Side-chain swaps in an antibody Fv against a bacterial SCP orthologue domain-containing protein

Target, a bacterial SCP orthologue domain-containing protein: MPARLKVLTAAELESADTKARVKHYLAVLETRAPGKSVEVRVPPFAAVQAIPGVRHTRGTPPAVVETDAETWLAVATGRTTWAEAVDSGKVAASGERTDLTPYLPLTEGTAP

Starting Fv: VH: QITLKESGPTLVKPTQTLTLTCTFSGFSPGDKVRDGSWIRQPPGKALEWLASIIWNNQVFYNPSLKSRLTVTKDTSKNQVVLTMTNMDPVDTATYYCARRDSLSFGYWGQGTLVTVSS VL: DIQMTQSPSSLSTSVGDRVTITCRASQDIEENLAWYQQKPGKAPKLLIYDADRLQSGVASRFSGSGSGTDFTFTISSLQPEDVATYFCQQTDDLPWTFGQGTKLEIK

This is the structural model for those sequences.
């Protein structure tokens, strides 16, 4: 299934700004873990719905993970573990299936 | 269902400071406000985004108004507060608070008309 | 800032007709566009997000399409309750900006 956000090539990623890098790794997550059970937000740049599971519908938002761009890029590239980011208070998570550890880092095996 | 309501003065004199409060209600027990936005609409004109505050209290401001705007959040009261300094008659508008549903504004308050006149 | 230009500024048509409103962005915004309905004296209501995705609880006669710079909003069969102003919003980059609106009336 194509991601709503585009996955960049290696060359494009090398020259990408912060916004494009954030979108790229969200697209990789969406591709690896298609679903609508978790909304992953990186304001102000982007958000995706991802992760298999029960979809939240009708006036109830899905489970939410929110973080800033610096933290998102750090966990996506493996510079920081998910556990470290959560323990340091740099990730806000509510609801089920918000532990993204199984999907990280997003750099290995990312060439779809 | 989450609901939003704006409160504050409806008449302000030029040069005064406007303070508006958005109160969120209808959360599940234990949940608190995470983010909030302020958007205004002058009579007969397009909506204008003013500012957004996110879960970690970082605020993004419309650059054209940045020097006049302050937004704060009180999670214990589920409130987001807008302060806008040096009001002018051109700032007469309906002021809305809103909450993003992803990147779009899925939840809106009813709005409050603020008139700025001498 | 990304400018959003709507066309037409007003439209008068009959119940049952197909309605089409367009929105043009001043730069490529991919699919990062929302459509809102606003009735007089009321707050806007989100209808369409991500250019073509219907918001939960919104009637299926409403649809959106497009990508890049040119976007279209359609009501497949106009109903009396659809009298409102419709406007787009880009969700691509700050500051978020809105179209000037299209006032829809029934003949």
């Amino acid at each position: 299934m194509p991601a709503r956000l585009k996955v960049l090539t290696a060359a494009e990623l090398e020259s990408a700004d912060t916004k494009a890098r954030v979108k790229h790794y969200l697209a990789v997550l969406e591709t690896r873990a298609p679903g609508k059970s978790v909304e992953v937000r990186v304001p102000p740049f982007a958000a995706v719905q991802a992760i298999p599971g029960v979809r939240h519908t009708r006036g109830t938002p899905p489970a939410v993970v929110e973080t800033d761009a610096e933290t998102w890029l750090a966990v996506a590239t493996g510079r920081t573990t998910w556990a470290e980011a959560v323990d340091s208070g740099k990730v806000a998570a509510s609801g089920e299936r918000t532990d993204l550890t199984p999907y990280l880092p997003l750099t290995e095996g990312t060439a779809p | 269902q989450i609901t939003l309501k704006e409160s504050g003065p409806t008449l302000v004199k030029p040069t005064q400071t406007l303070t508006l409060t958005c109160t969120f209600s209808g959360f599940s027990p234990g949940d608190k406000v995470r983010d909030g936005s302020w958007i205004r609409q002058p009579p007969g004109k397009a909506l204008e985004w003013l500012a957004s505050i996110i879960w970690n209290n970082q605020v993004f401001y419309n650059p054209s108004l940045k020097s006049r705007l302050t937004v704060t959040k009180d999670t214990s009261k589920n409130q987001v507060v807008l302060t806008m300094t040096n009001m002018d008659p051109v700032d007469t508008a309906t002021y809305y608070c809103a909450r993003r549903d992803s990147l779009s504004f899925g939840y809106w308050g009813q709005g409050t008309l603020v008139t700025v006149s001498s | 800032d990304i400018q959003m230009t709507q066309s037409p500024s007003s439209l008068s048509t009959s119940v049952g007709d197909r309605v089409t409103i367009t929105c043009r962005a001043s730069q490529d915004i991919e699919e990062n566009l929302a459509w809102y309905q606003q009735k007089p004296g009321k707050a806007p209501k989100l209808l369409i997000y991500d250019a073509d995705r219907l918001q939960s609880g919104v009637a299926s006669r409403f649809s959106g399409s497009g990508s890049g710079t040119d976007f279209t909003f359609t009501i497949s069969s106009l109903q009396p309750e659809d009298v409102a102003t419709y406007f787009c919003q880009q969700t691509d980059d700050l500051p978020w900006t809105f179209g000037q609106g299209t006032k829809l009336e029934i003949k």

Numbering is sequential along each chain. Binder residues carry the prefix VH or VL, and unprefixed residues belong to the target. The site combines a nonpolar patch (P43, P44, A46), charged strand residues (E39, R41, E66) and a basic flank (loop residue R4, helix residues K19 and K23). All structures and binding effects described here are computed, not measured. Each step modifies the best design so far, initially the starting Fv.

Step 1 combines VH F60→P and VH L103→Y, whose original side chains rest on P44 and A46, respectively. After these swaps, the binder is predicted to bind far more loosely, and both are dropped. No reliable pose emerges. Proline may distort CDR-H2, but its effect cannot be separated from the tyrosine's.

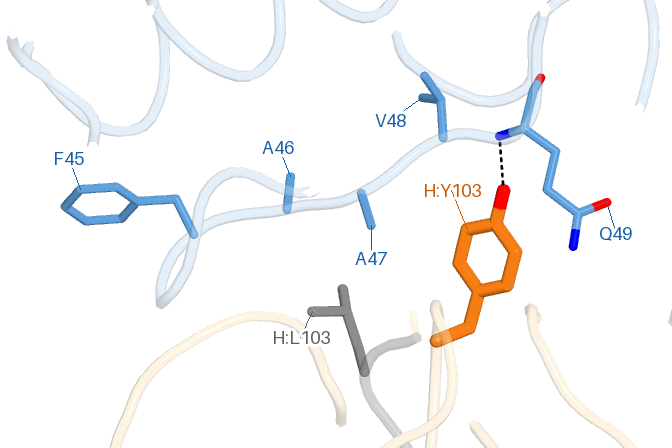
VH L103→Y beside target F45 to Q49, with the old side chain gray, the new one orange and target residues blue. Only one of the repeated predictions is pictured each time, with dashes for its possible hydrogen bonds; the text counts only contacts that most of the models share.

Step 2 makes VH S102→R and VL D92→Q. The serine has a backbone hydrogen bond to E39, while the aspartate has one to K19 and forms salt bridges with K19 and K23. Should these swaps be made, predicted recognition deteriorates sharply, so neither is kept. The complex is too uncertain to interpret, though arginine may be too bulky beside the target strand.

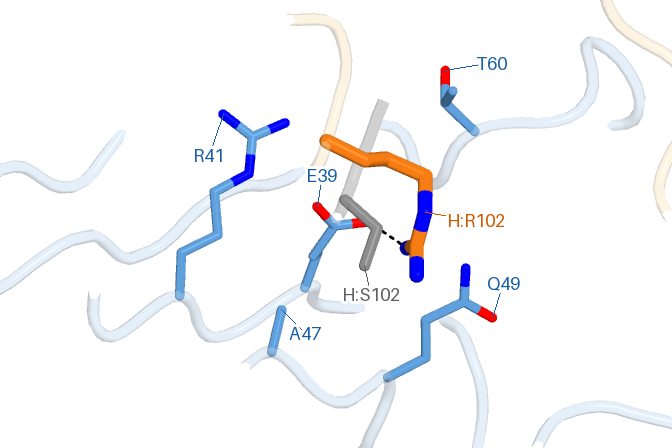
VH S102→R with target E39, R41, A47, Q49 and T60.

Step 3 tries VL E30→W and VL D92→H, replacing acids that pair with K23 and, for the aspartate, also K19. Due to these swaps, the modelled interaction is undermined, and the starting design stays. The binder cannot be placed with confidence; reduced charge attraction to the helix is one possible cause.

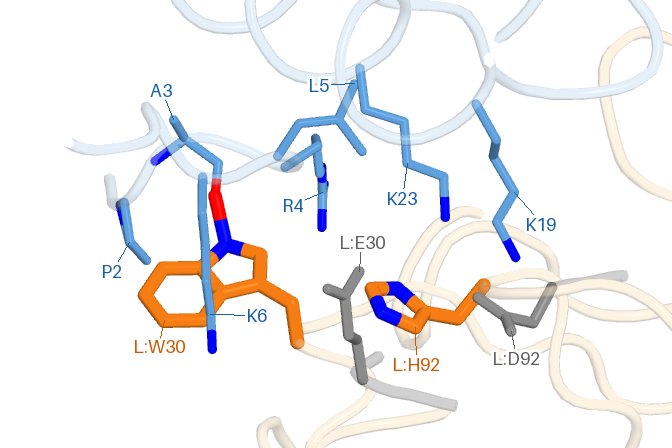
VL E30→W and VL D92→H near target R4, K19 and K23.

Step 4 is VH W55→H in CDR-H2, where tryptophan lies against E66, T67, K90, V91 and A92. If this swap is applied, predicted binding goes up greatly, and it is carried forward. Histidine still touches E66, T67 and A92 and adds hydrogen bonds to E66 and the K90 backbone. VH N56 gains a hydrogen bond to D68, and VH D101 no longer sits near the like-charged E39. A smaller, more polar ring probably suits this partly acidic surface.

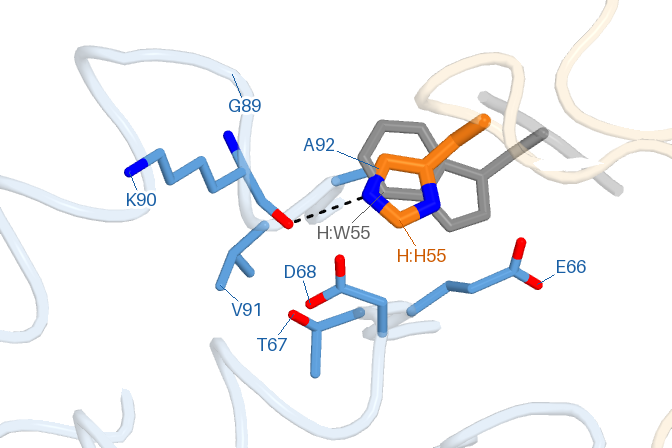
VH W55→H among target E66 to D68 and G89 to A92.

Step 5 pairs VH L103→Y with VL L94→T; the leucines contact A46 and P44, respectively. The computed binding call is a loss, and the pair is set aside. Tyrosine contacts P43, F45 and A46 and hydrogen-bonds to the V42 and A46 backbone, but threonine only grazes P44. Poorer cover of P44 may outweigh the new bonds, although the tyrosine, also present in step 1, may itself be costly.

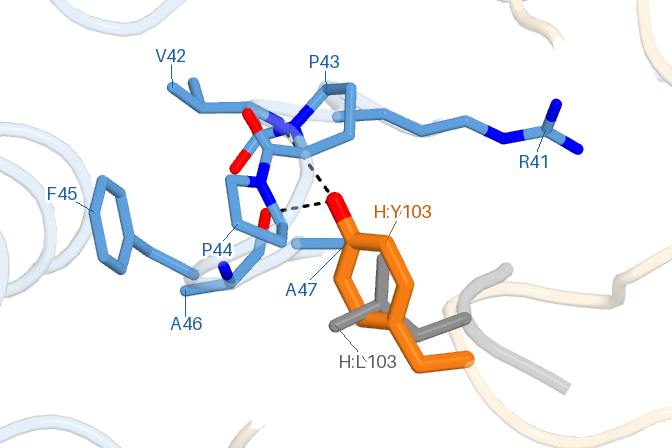
VH L103→Y along target R41 to A47.

Step 6 makes VH I54→V and VH F60→M. Both original residues touch P43, and the phenylalanine also covers P44. As for this pair, the binder ends up binding far worse in the prediction, and neither swap is retained. There is no dependable pose, but a shorter branch and a flexible chain plausibly fit the proline rings less well.

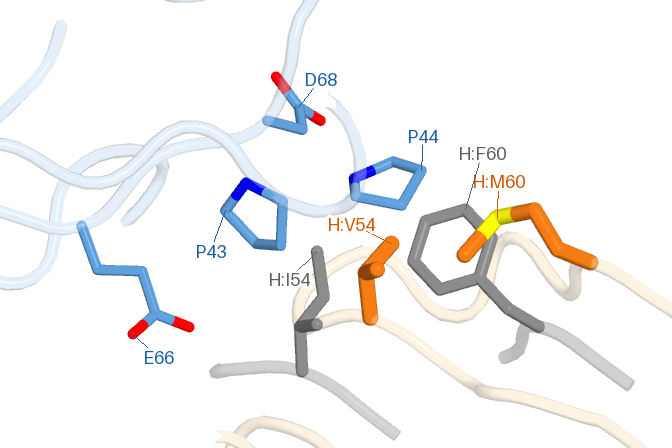
VH I54→V and VH F60→M with target P43, P44, E66 and D68.

Step 7 combines VH H55→K and VL D50→W. The histidine bonds to E66 and K90, and the aspartate has a backbone hydrogen bond to R4. After these swaps, the binder is expected to bind much more loosely, and both are discarded. The pose shifts: lysine merely brushes G89, tryptophan lies on E39 and A47 to Q49, and VH F60 leaves P43. Lysine apparently cannot reproduce the ring's fit, though the tryptophan could also drive the shift.

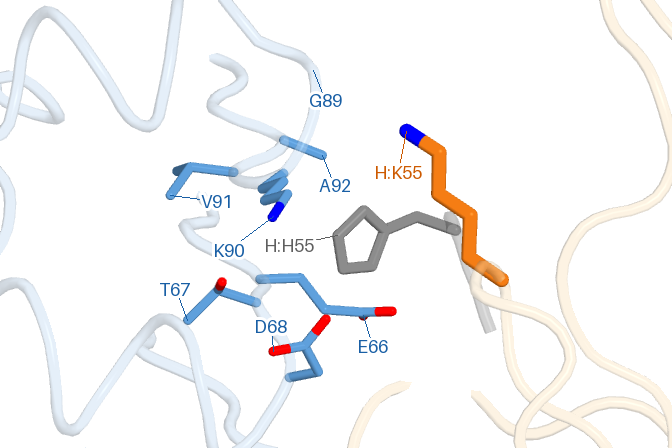
VH H55→K with target E66, G89, K90 and A92.

Step 8 joins VH D31→N, at a position without a stable target contact, to VH H55→W, which replaces the ring bonded to E66 and K90. Should both be made, modelled recognition deteriorates greatly, so the step 4 design stands. No trustworthy pose results. Reversal of step 4 is the likeliest cause.

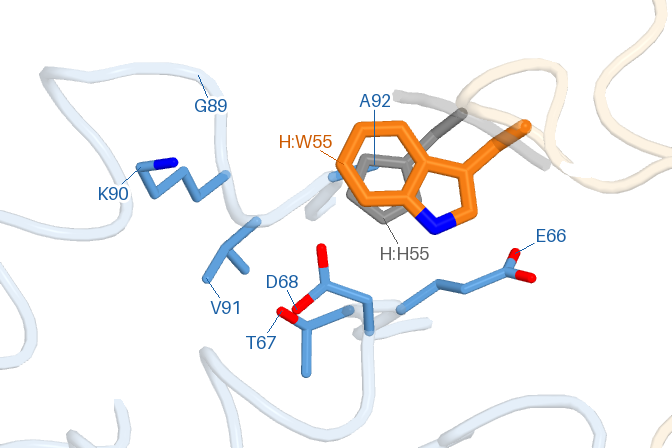
VH H55→W with target E66, T67, K90 and A92.

Step 9 makes VH R100→A and VH D101→S in CDR-H3. The arginine forms a salt bridge with E66, and the aspartate touches and hydrogen-bonds to T60. Due to these swaps, the predicted interaction is strongly reinforced, and both enter the best design so far. The alanine and serine scarcely reach R41 and E39, respectively, but VH S102 gains backbone hydrogen bonds to both, and VH L103 reaches P44. Smaller side chains may let the loop settle against the strand; neither swap can be credited alone.

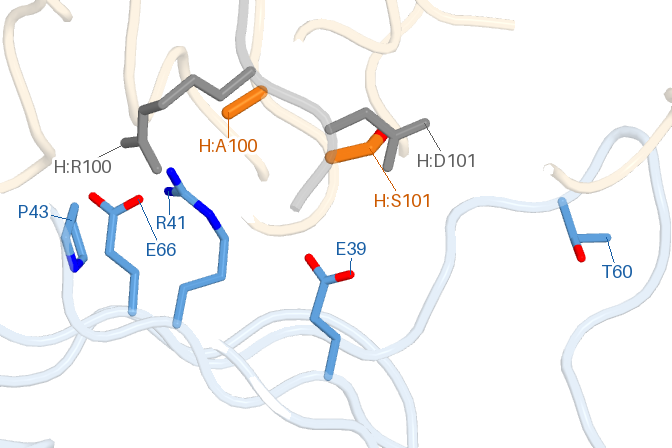
VH R100→A and VH D101→S with target E39, R41, T60 and E66.

Step 10 is VL S56→L in CDR-L2, where serine lightly touches R58. If it is applied, computed binding stays about flat, and the swap is not adopted. Leucine only skims target H56, suggesting a peripheral position with little surface to bury.

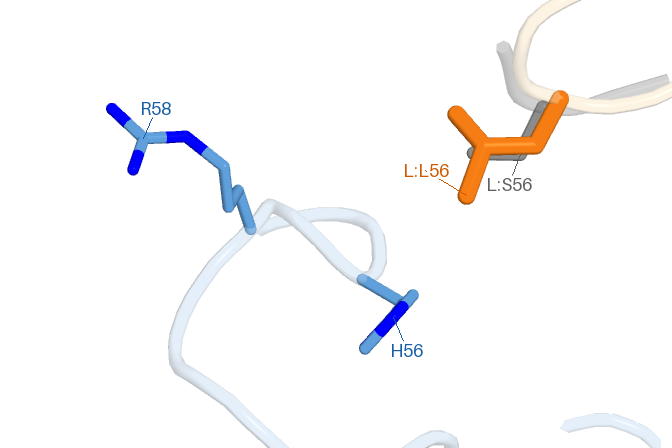
VL S56→L near target H56 and R58.

Step 11 tries VH R34→I and VH L103→I. The arginine, though near R41, forms a salt bridge with E66; the leucine covers P43, P44 and A46. The predicted binding call is a large loss, and both are dropped. VH I34 makes no lasting contact, VH I103 touches A46 and A47 but neither proline, and hydrogen bonds to R41, Q49 and R4 disappear elsewhere. A new salt bridge from VH D35 to R41 seems insufficient to compensate.

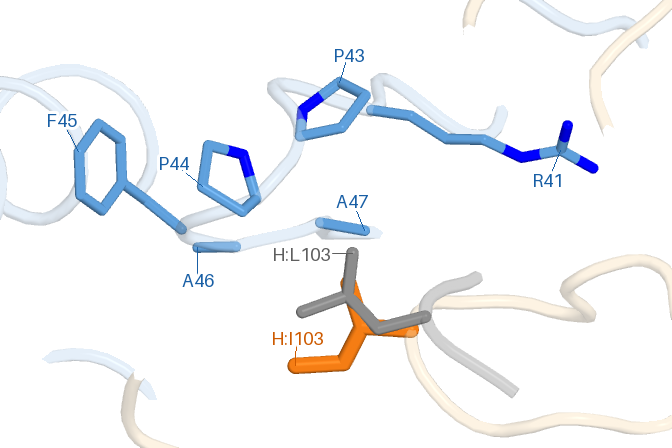
VH L103→I with target P43, P44, A46 and A47.

Step 12 is VH D31→H in CDR-H1, where aspartate has no consistent target partner. As for this swap, the binder is predicted to end up binding about as well as before, and aspartate stays. Histidine just reaches S94, probably too glancing a contact to matter.

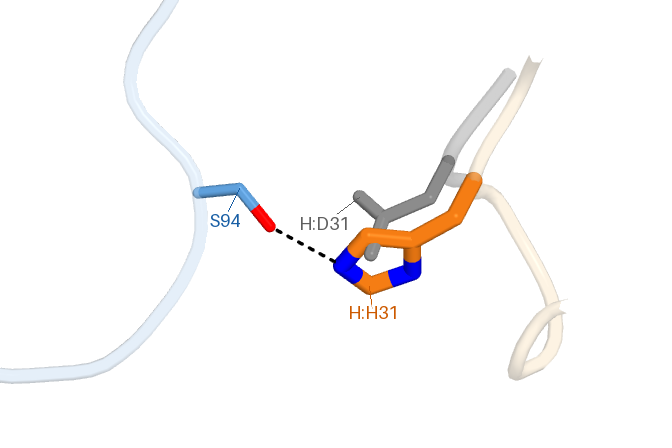
VH D31→H beside target S94.

Step 13 combines VH S102→G and VL D93→E. The serine makes backbone hydrogen bonds to E39 and R41, while the aspartate hardly touches K19. After these swaps, the binder is predicted to bind tighter, and both are carried forward. Glycine keeps the backbone bonds, and glutamate finds no steady partner. VH D31 gains a hydrogen bond to S94 and VL R53 contacts R4, while VH F60 loses P43. Glycine may ease the loop's fit, but the contacts do not settle which swap helps.

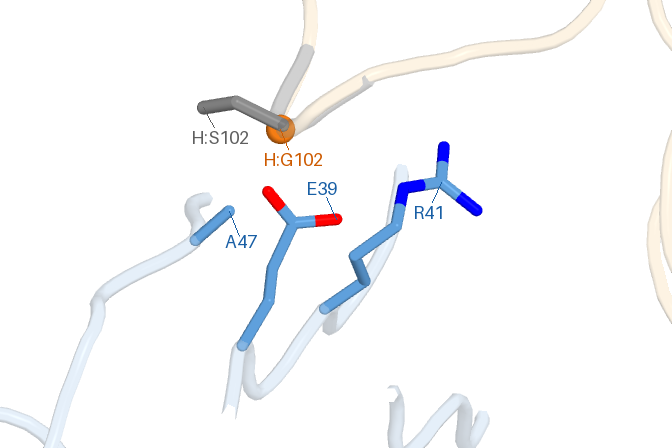
VH S102→G with target E39, R41 and A47.

Step 14 makes VH D31→G and VL D92→Y, replacing aspartates that bond to S94 and K19, respectively. Should these be made, predicted recognition continues essentially unaltered, and neither is adopted. The S94 bond and the K19 salt bridge vanish, while tyrosine keeps the backbone bond to K19. Both acidic side chains appear dispensable in this background.

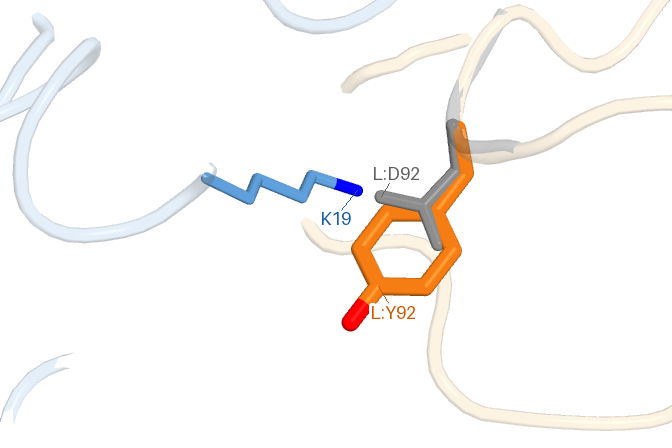
VL D92→Y beside target K19.

Step 15 pairs VH D35→H with VL E31→Q. The aspartate lies near the like-charged E66, and the glutamate rests against R4. Due to these swaps, the computed interaction is undermined, and both are rejected. Histidine contacts R41 and glutamine hydrogen-bonds to R4, but VH R34 loses its packing and salt bridge with E66, which may explain the decline.

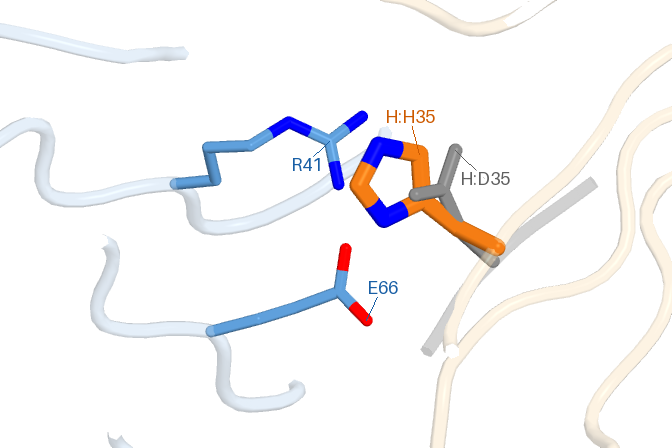
VH D35→H with target R41 and E66.

The best design overall is that of step 13, predicted to bind far better than the start. It carries VH W55→H, VH R100→A, VH D101→S, VH S102→G and VL D93→E.

Final Fv: VH: QITLKESGPTLVKPTQTLTLTCTFSGFSPGDKVRDGSWIRQPPGKALEWLASIIHNNQVFYNPSLKSRLTVTKDTSKNQVVLTMTNMDPVDTATYYCARASGLSFGYWGQGTLVTVSS VL: DIQMTQSPSSLSTSVGDRVTITCRASQDIEENLAWYQQKPGKAPKLLIYDADRLQSGVASRFSGSGSGTDFTFTISSLQPEDVATYFCQQTDELPWTFGQGTKLEIK

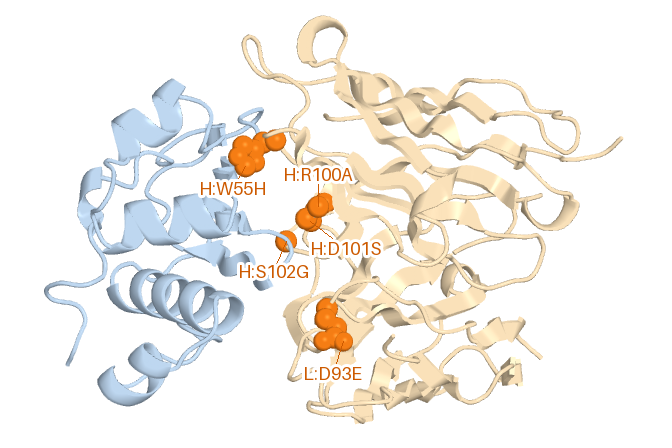
The final complex, with the target pale blue, the binder pale orange and side chains that differ from the start as orange spheres.

Against this target, the predictions favor a compact hydrogen-bonding ring, histidine, at VH 55, facing E66 and the K90 backbone. They also favor small residues at VH 100 to 102, with backbone bonds to E39 and R41. Paired swaps suggest keeping VH R34 against E66 and the hydrophobic VH I54, VH F60, VH L103 and VL L94 over P43, P44 and A46. Acidic VL residues face the basic flank, including VL E30 at K23, although VL 92 can hold K19 through a backbone bond alone. VH 31 and VL 56 tolerate the changes tried. The predictions disfavor tryptophan at VH 55 and, less certainly, lysine there, bulk at VH 102, reduced cover of the target prolines, and changes that draw VH R34 away from E66.